# A minibinder against an HTH gntR-type domain-containing protein

The target is an HTH gntR-type domain-containing protein.

Target sequence: MKSTGSATAPFFPQRNLVDQVADYLTEAILSSRFAPGERLSEVALATELGISRAPVREAARLLESRGLVISRPRRGFFVRSLDAEELGDVFDLRICLERHAFERLQQRFTPAIDAQLSRVIENLCDVTRGKDKGSKIEDDLAFHRLVFELAGNARLLRAFDDLSFELRLCIALISKTHKAPATIAESHWMLLEGLRSGDAERCRAEVDNHIGVARDSVLAHLAEVGV

Starting minibinder: MKKSKKDKKINKEAKKLFKKFEKVASSLKDEENIDEWYEKIADYFKEFRKIKKKSDMGKKKNDFLYDLLREMFDLFNESENEFLKKNKK

The two are predicted to dock like this:
């Protein structure tokens, strides 16, 4: 056993604390405990959580890199607010990534993958029938994430994961005003039918339809708010 | 593409279900009924899935059932959009 160096700082679990604070802030933003455009006070948050300001600031910077938070010089951190153009751009990129993920998955499609996706859709449909309203966004995105995982391109999955922070903001807006969670869950069967068809054009058309309906719902909601 | 006697019967069952669905989808009313309407719609999709599962046991895709299911979703979306448009203030 060889060791050539020794003057290293101890490893501390401070990284885990930053991640935990980031998770807390993410949930607070997505649940509207912090509103779009609201200032995130480092001092107030540190006091509330019983920790120093440094991990709060680092968590806020992490959320900034994820697109959930923006910083303003001399003013601190604010919950990001998305306008109609930005939301449209998010969905534009989403449909581009989803098209490619489904195309790759269709080329790799097996009975085992069919069964796995079927079970996830069945569970999603069961959850949306009034079991647990607070988890519907994550269950919906989990189906799409599973498609990206099974598509077999780690870079594509990472691109989806990075985008999904903004997607959660978009979906939170829809969930608050849209009253059709059960039918939204059922619509995922059309995506699987596209994969099952063996027809690339059908599969792509079903992806376009699925994401287009979601985009139209978000944009319609913003028009109601009066922008 | 061969069609079994059972596949033809399954297709007729699906078409019969679609006609019932079409009436319900077209009958959307006020907001107090919209939750009940959504539940009925979801039930029809669930029943259609049971019918399609019978066909899928043959391991051949059934373009008729696929097209019919796509039409069900299109009609649902159209009906919902018309209702939401009329009930905006």
């Amino acid at each position: 056993m060889k060791s050539t160096g020794s003057a290293t700082a101890p490893f501390f679990p401070q990284r885990n604390l930053v991640d935990q604070v980031a998770d807390y802030l993410t949930e607070a933003i997505l649940s509207s405990r912090f509103a779009p455009g609201e200032r995130l006070s480092e001092v107030a948050l540190a006091t509330e959580l019983g920790i120093s300001r440094a991990p709060v600031r680092e968590a806020a910077r992490l959320l900034e890199s994820r697109g959930l938070v923006i910083s303003r010089p001399r003013r601190g951190f604010f919950v990001r607010s998305l306008d109609a153009e930005e939301l449209g751009d998010v969905f534009d990129l989403r449909i581009c990534l989803e098209r490619h993920a489904f195309e790759r998955l269709q080329q790799r499609f097996t009975p085992a993958i069919d069964a796995q996706l079927s079970r996830v859709i069945e569970n999603l449909c069961d959850v949306t029938r009034g079991k647990d309203k607070g988890s519907k966004i994550e269950d919906d995105l989990a189906f799409h994430r599973l498609v990206f995982e099974l598509a077999g391109n780690a870079r594509l999955l990472r691109a989806f994961d990075d985008l999904s922070f903004e997607l959660r903001l978009c979906i939170a807006l829809i969930s608050k005003t849209h009253k059709a969670p059960a039918t939204i869950a059922e619509s995922h069967w059309m995506l699987l039918e596209g994969l099952r068809s063996g027809d690339a054009e059908r599969c792509r058309a079903e992806v376009d339809n699925h994401i287009g309906v979601a985009r139209d719902s978000v944009l319609a909601h913003l028009a109601e708010v009066g922008v | 593409m061969k069609k079994s006697k059972k596949d033809k019967k399954i297709n007729k069952e699906a078409k019969k279900l679609f006609k019932k669905f079409e009436k319900v989808a077209s009958s959307l009313k006020d907001e107090e009924n919209i939750d009940e309407w959504y539940e009925k719609i979801a039930d029809y999709f669930k029943e259609f899935r049971k019918i399609k599962k019978k066909s899928d046991m043959g391991k051949k895709k059934n373009d008729f059932l696929y097209d019919l299911l796509r039409e069900m979703f299109d009609l649902f979306n159209e009906s919902e959009n018309e209702f939401l448009k009329k009930n905006k203030k």

All the structures and changes in binding described here come from computation, and none has been measured.

## The contacts around target Glu186 and Met190

The first candidate, Tyr66Phe in the binder's helix 3, performs about as well in silico as the starting design, which remains the best design so far. Tyr66 lies against the target's Met190, Glu193, Arg202 and Glu206, and hydrogen bonds to Glu206. Phenylalanine gives up that bond but keeps all these neighbors and adds Gly194. The ring therefore seems to matter more than its hydroxyl.

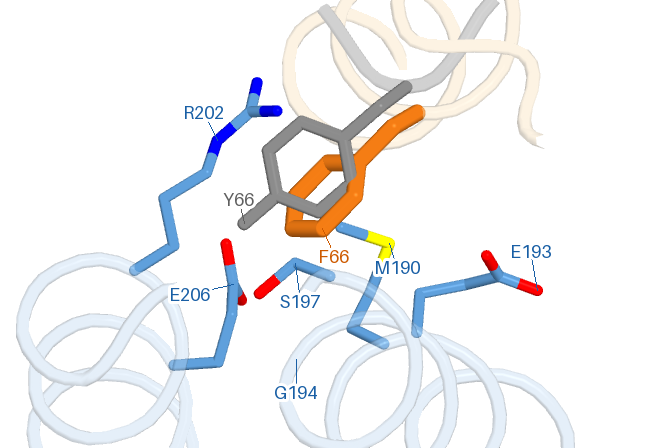
Tyr66Phe beside target Met190, Glu193, Gly194, Arg202 and Glu206, with the old side chain in gray, the new one in orange and target residues in blue. In every panel, a dashed line is a polar contact in that particular model; only those that persist from model to model count as bonds in the text.

Arg49Ala, in binder helix 2, is expected to hurt badly and is set aside. Arginine here forms a salt bridge with target Glu186 and rests against Trp189, using its charged tip and its long reach together. A methyl group offers neither, which may be why the complex can no longer be modelled reliably.

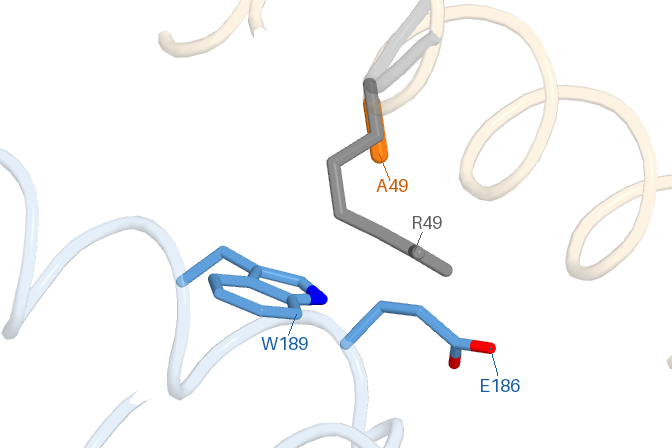
Arg49Ala, with target Glu186 and Trp189.

The pair Lys52Ala + Phe73Tyr underperforms the starting design in silico. In helix 2, Lys52 forms a salt bridge with target Glu193, while alanine makes no lasting contact. In helix 3, Phe73 covers target Glu186, Ser187 and Met190, and tyrosine keeps only the last two. Either loss could be responsible, and neither swap is retained.

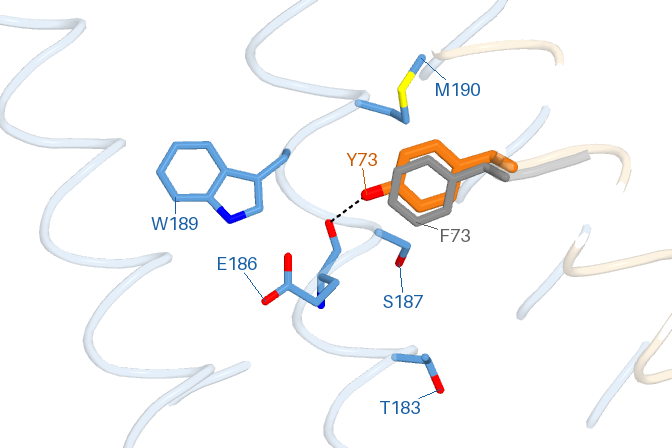
Phe73Tyr, with target Thr183, Glu186, Ser187, Trp189 and Met190.

Arg70Tyr + Phe73Leu, both in helix 3, is computed to be unfavorable. Tyrosine preserves Arg70's contact with target Met190 but cannot replace its salt bridge to Glu206. The binder settles differently, with Leu73 against target Ile184 and Ser187. In helix 2, Arg49 leaves Trp189 and Lys52 loses its bridge to Glu193. A few new contacts appear, but apparently they do not compensate, and the starting design stays ahead.

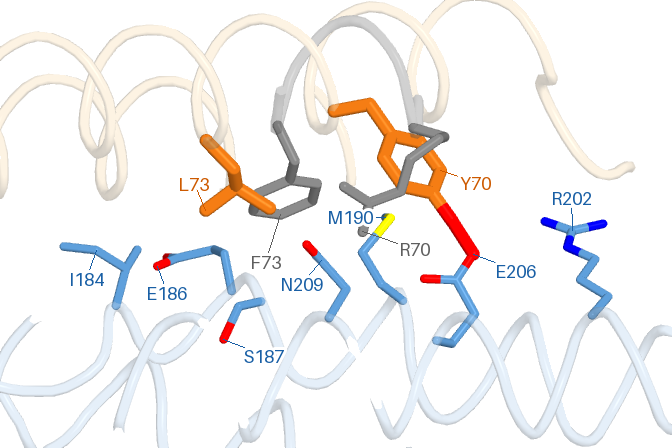
Arg70Tyr + Phe73Leu, with target Ile184, Glu186, Ser187, Met190 and Glu206.

Arg49Phe is expected to hurt, though less than alanine does. The ring still meets target Trp189, as an aromatic side chain readily can, but the salt bridge to Glu186 is gone and binder Tyr38 loses target Lys179. Bulk appears to do only part of the arginine's job, so Arg49 stays.

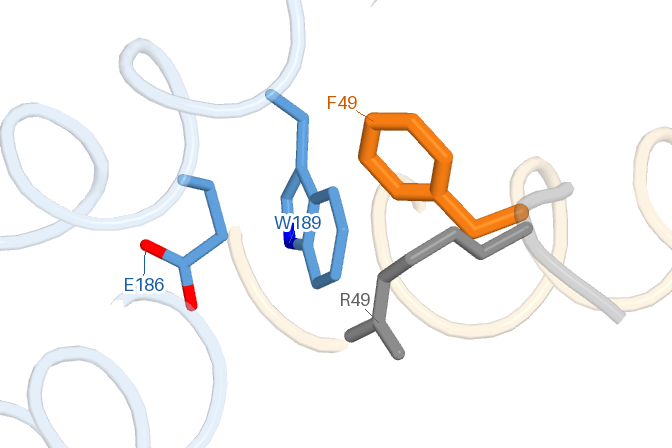
Arg49Phe, with target Glu186 and Trp189.

With Phe45Leu + Arg49Ser, both in helix 2, the binder underperforms in silico. Leucine lies against target Glu186 as Phe45 does, but serine has no bridge to that glutamate and only grazes Trp189. Binder Lys53 gains a salt bridge to target Glu122, while Lys52 comes near the positive Arg196. Losing Arg49 is the likelier cause, although the pairing prevents a clean assignment. Both swaps are dropped.

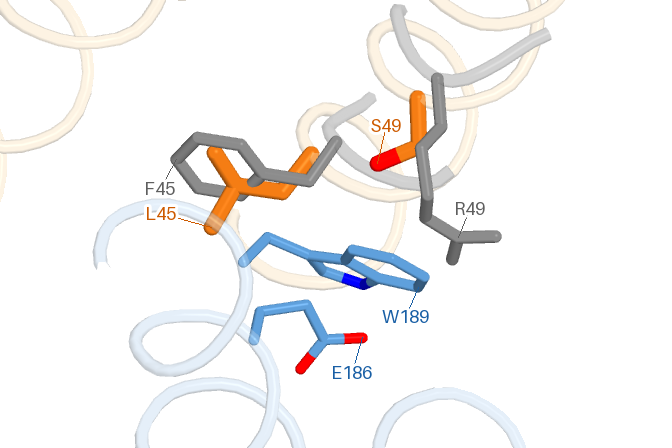
Phe45Leu + Arg49Ser, with target Glu186 and Trp189.

Reversing the charge with Arg49Glu is computed to be unfavorable. The binder repositions, and Glu49 leaves target Glu186 and Trp189 for a salt bridge with Arg196, uncomfortably near the acidic Glu193. Helix 3 picks up contacts, including a hydrogen bond from Asn77 to target Thr183, but the starting design still leads. Taken together, the replacements at position 49 suggest that the site prefers both length and positive charge.

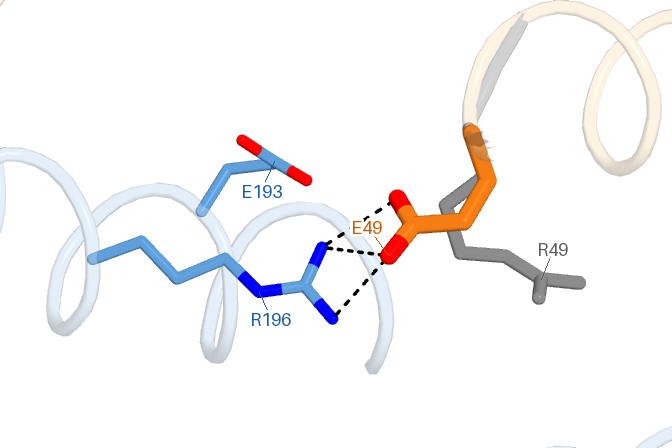
Arg49Glu, with target Glu193 and Arg196 and the old binder superimposed on the new pose.

## Helix 3 and the preceding loop

Asp63Ser + Tyr66Arg underperforms by a wide margin in silico and is discarded. The prediction gives no trustworthy arrangement of the two proteins, so only the old contacts can guide us. Serine cannot make Asp63's salt bridge to target Arg202, and arginine replaces a well-seated ring with a positive charge that could repel that same target residue. Either swap, or both, may account for the result.

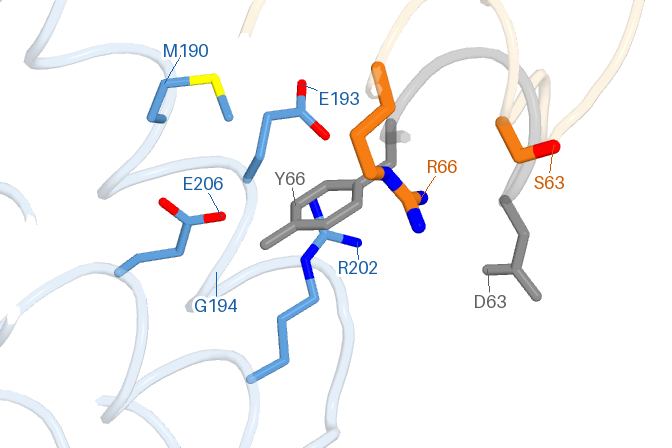
Asp63Ser + Tyr66Arg, with target Met190, Glu193, Arg202 and Glu206.

On its own, Phe73Leu is computed to be roughly neutral and is not adopted. Leucine reaches the same target residues as phenylalanine, Glu186, Ser187 and Met190, although the binder moves and its Tyr38 loses target Lys179. A sizeable aliphatic side chain seems sufficient here. This also points to Arg70Tyr as the likelier liability in the earlier pair.

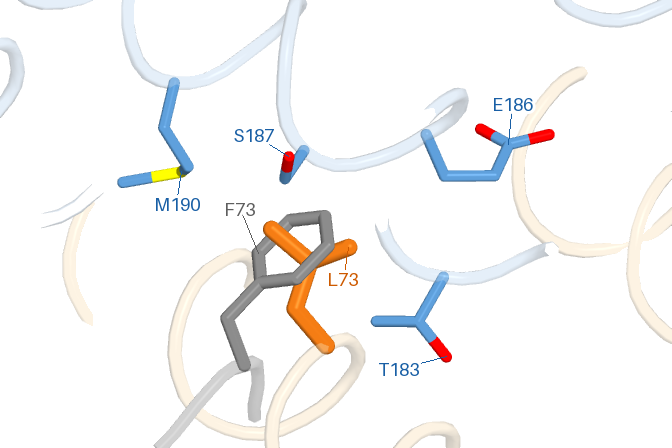
Phe73Leu, with target Thr183, Glu186, Ser187 and Met190.

Asp56Glu + Arg70Glu is expected to hurt severely, and neither swap is kept. Asp56, in the binder loop before helix 3, bridges to target Arg196 and sits near Glu193, and its replacement keeps the charge. The swap at position 70 turns the partner of target Glu206 into another acid. Repulsion there is a plausible explanation, but the binder's placement is too uncertain to reveal new contacts.

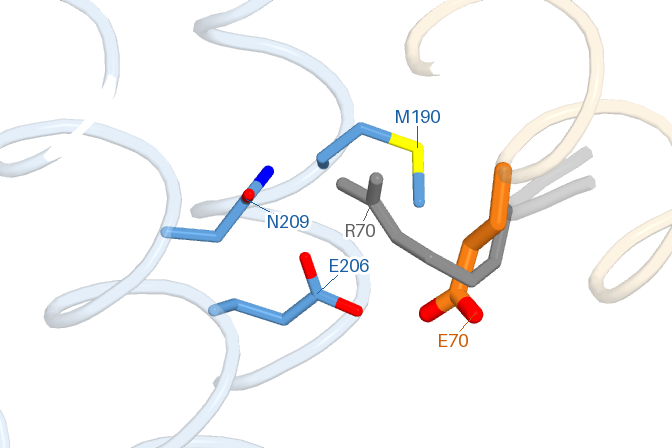
Arg70Glu, with target Met190, Glu206 and Asn209.

## Helix 2, from target Arg129 to Glu193

Tyr38Glu + Lys52Asp is computed to be strongly unfavorable. Tyr38 rests on target Lys179 and Ala180, in a loop, whereas glutamate only brushes Ala180, Pro181 and Thr183. Farther along helix 2, Asp52 replaces the salt bridge to target Glu193 with two negative charges side by side. That reversal looks costly, but the two effects cannot be separated, and the starting design stands.

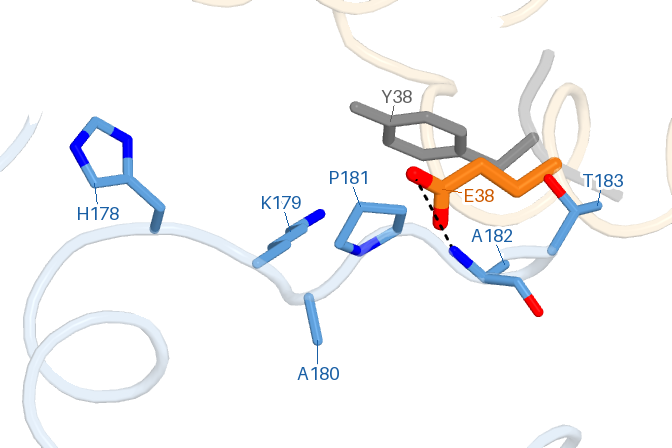
Tyr38Glu, with the target segment from His178 to Thr183.

Asp43Tyr is expected to neither help nor hurt appreciably, so the aspartate stays. It forms a salt bridge with target Arg129, while tyrosine finds no persistent partner. This bridge appears dispensable, perhaps because binder Glu39 also pairs with Arg129 in the starting design.

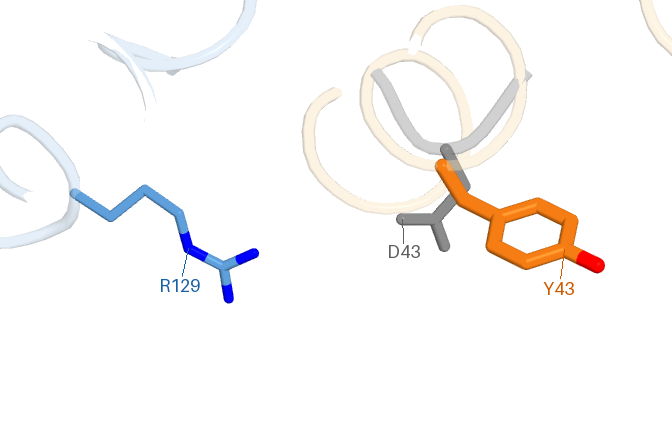
Asp43Tyr, with target Arg129.

## Helix 3 opposite target Glu206

The single swap Arg70Ile greatly underperforms in silico and is dropped. Isoleucine might seem a good neighbor for target Met190, but it is short, branched and unable to pair with Glu206. No dependable model of the complex emerges, which suggests that hydrophobicity cannot substitute for arginine here.

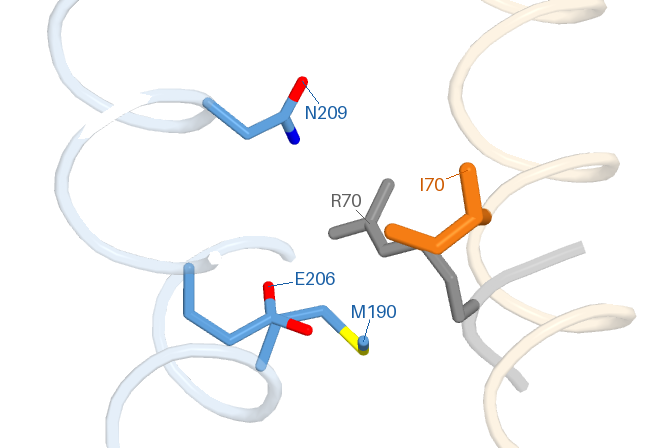
Arg70Ile, with target Met190, Glu206 and Asn209.

Arg70Gln is expected to hurt a great deal. Glutamine is polar and still lies against target Met190, but it lacks the charge to bridge to Glu206. Binder Arg49 and Lys53 gain salt bridges to target Asp126 and Glu122, while Lys52 approaches the positive Arg196 and Tyr38 loses Lys179. Touching Met190 is evidently not enough, and the bridge to Glu206 is the likely reason to keep Arg70.

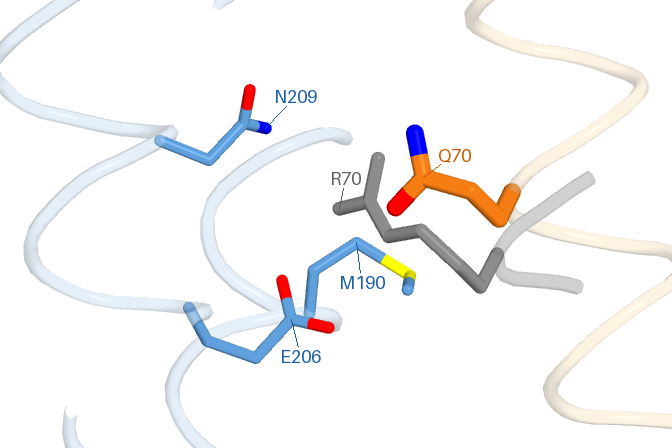
Arg70Gln, with target Met190, Glu206 and Asn209.

For Lys61Ile + Arg70Ile, the computed effect is highly unfavorable, and the binder cannot be placed with any certainty. Lys61, in the loop before helix 3, sits near target Arg202, so removing its charge could relieve some repulsion. Any such relief fails to rescue Arg70Ile, which already fares very poorly alone. The starting design remains the best design so far.

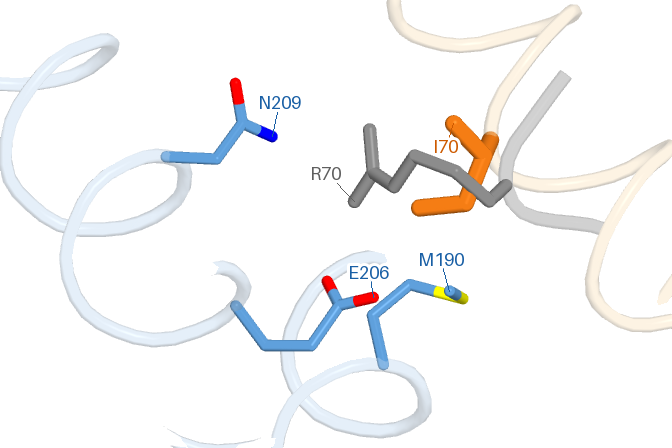
Arg70Ile, with target Met190, Glu206 and Asn209.

## Along both helices, from target Arg129 to Met190

Lys46Arg, in helix 2, outperforms the starting design in silico and becomes the best design so far. Lysine only skims target Glu186, whereas arginine lies against target Arg129. That brings two positive charges together, but flat guanidinium groups can stack, especially with acidic residues nearby. The added contact may outweigh the repulsion, although the contacts alone do not settle this.

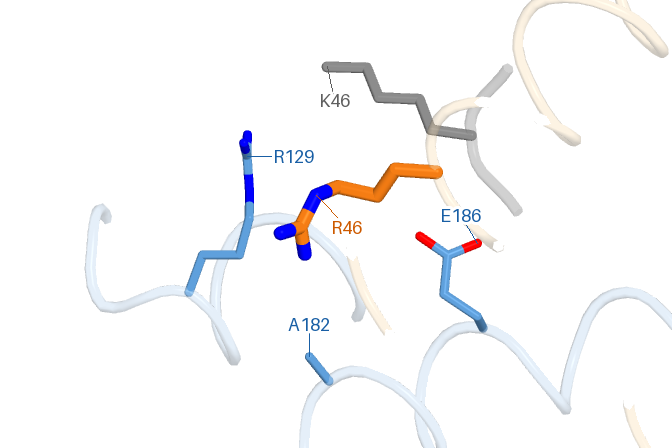
Lys46Arg, with target Arg129, Ala182 and Glu186.

Added to the Arg46 design, Leu84His is computed to be unfavorable. Leu84, near the end of helix 3, has no regular target partner, while histidine reaches target His178 and Lys179. The binder also moves. Its Asp67 and Leu69 gain contacts with target Arg202 and Glu193, but Phe45 leaves Thr183 and Glu186, and Asp56 loses Arg196. The new contact at the edge may come at the expense of central packing, and Leu84 is retained.

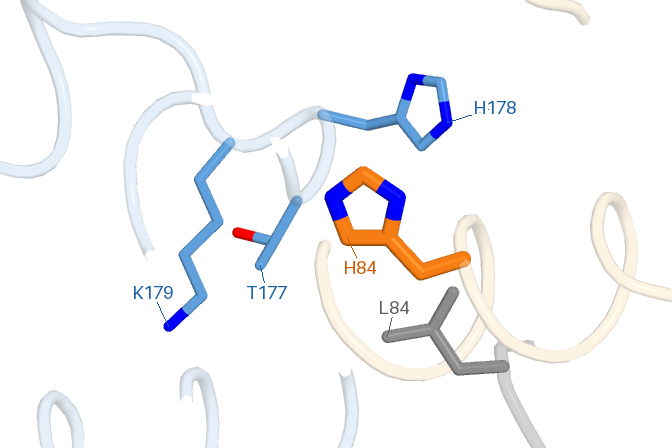
Leu84His, with target Thr177, His178 and Lys179.

Asn62Lys + Leu69Gln, both in helix 3, is expected to help relative to the Arg46 design, and both swaps are kept. Neither residue at position 62 holds a contact with the target, and Gln69 lies against target Met190 as leucine does. The differences show up elsewhere. Binder Ile41 and Ala42 meet target Thr183 and Ala182, Arg46 gains a salt bridge to Glu186, and Asp56 leaves both Glu193 and Arg196. Helix 2 may be better seated, but the local contacts do not explain why, and neither swap can be credited alone.

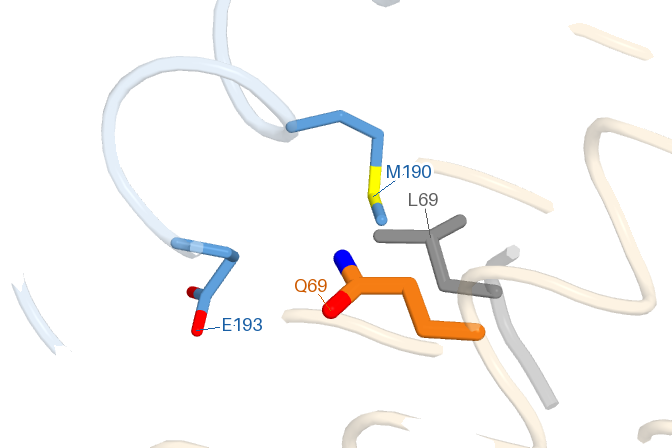
Leu69Gln, with target Met190 and Glu193.

## The whole interface

The best design overall carries Lys46Arg + Asn62Lys + Leu69Gln. It outperforms the starting design in silico, and its interface is predicted with confidence.

Final sequence: MKKSKKDKKINKEAKKLFKKFEKVASSLKDEENIDEWYEKIADYFREFRKIKKKSDMGKKKKDFLYDLQREMFDLFNESENEFLKKNKK

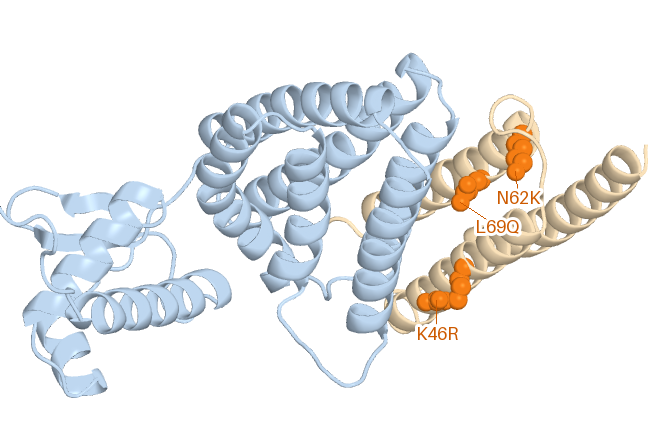
The final complex, with the target in pale blue, the binder in pale orange and the side chains that differ from the start as orange spheres.

Above all, the predictions favor two binder arginines that each combine a salt bridge with packing. Arg49 pairs with target Glu186 and rests on Trp189, while Arg70 pairs with Glu206 and rests on Met190. Every candidate that replaces either one is predicted to fare worse, whether the new side chain is small, hydrophobic, polar or acidic. Arginine is also favored over lysine at position 46, beside target Arg129 and Glu186.

Around target Met190, the models favor substantial side chains with some latitude in their identity. Tyrosine or phenylalanine serves at binder position 66, phenylalanine or leucine at 73, and glutamine is accommodated at 69 in the company of Lys62. Binder Ile41, Ala42, Phe45 and Phe76 cover the target's Ala182 and Thr183. Complementary charges complete the interface, with binder Lys52 facing target Glu193, and Asp63 and Asp67 facing Arg202. The evidence for Lys52 and Asp63 comes only from paired swaps, and Asp67 is untested.

The predictions argue against placing acids opposite the target's Glu186, Glu193 or Glu206, and against gaining peripheral contacts at the cost of central ones. The salt bridge from binder Asp43 and the hydrogen bond from Tyr66 appear optional, whereas the bridges from Arg49 and Arg70 are the ones the models most strongly favor keeping.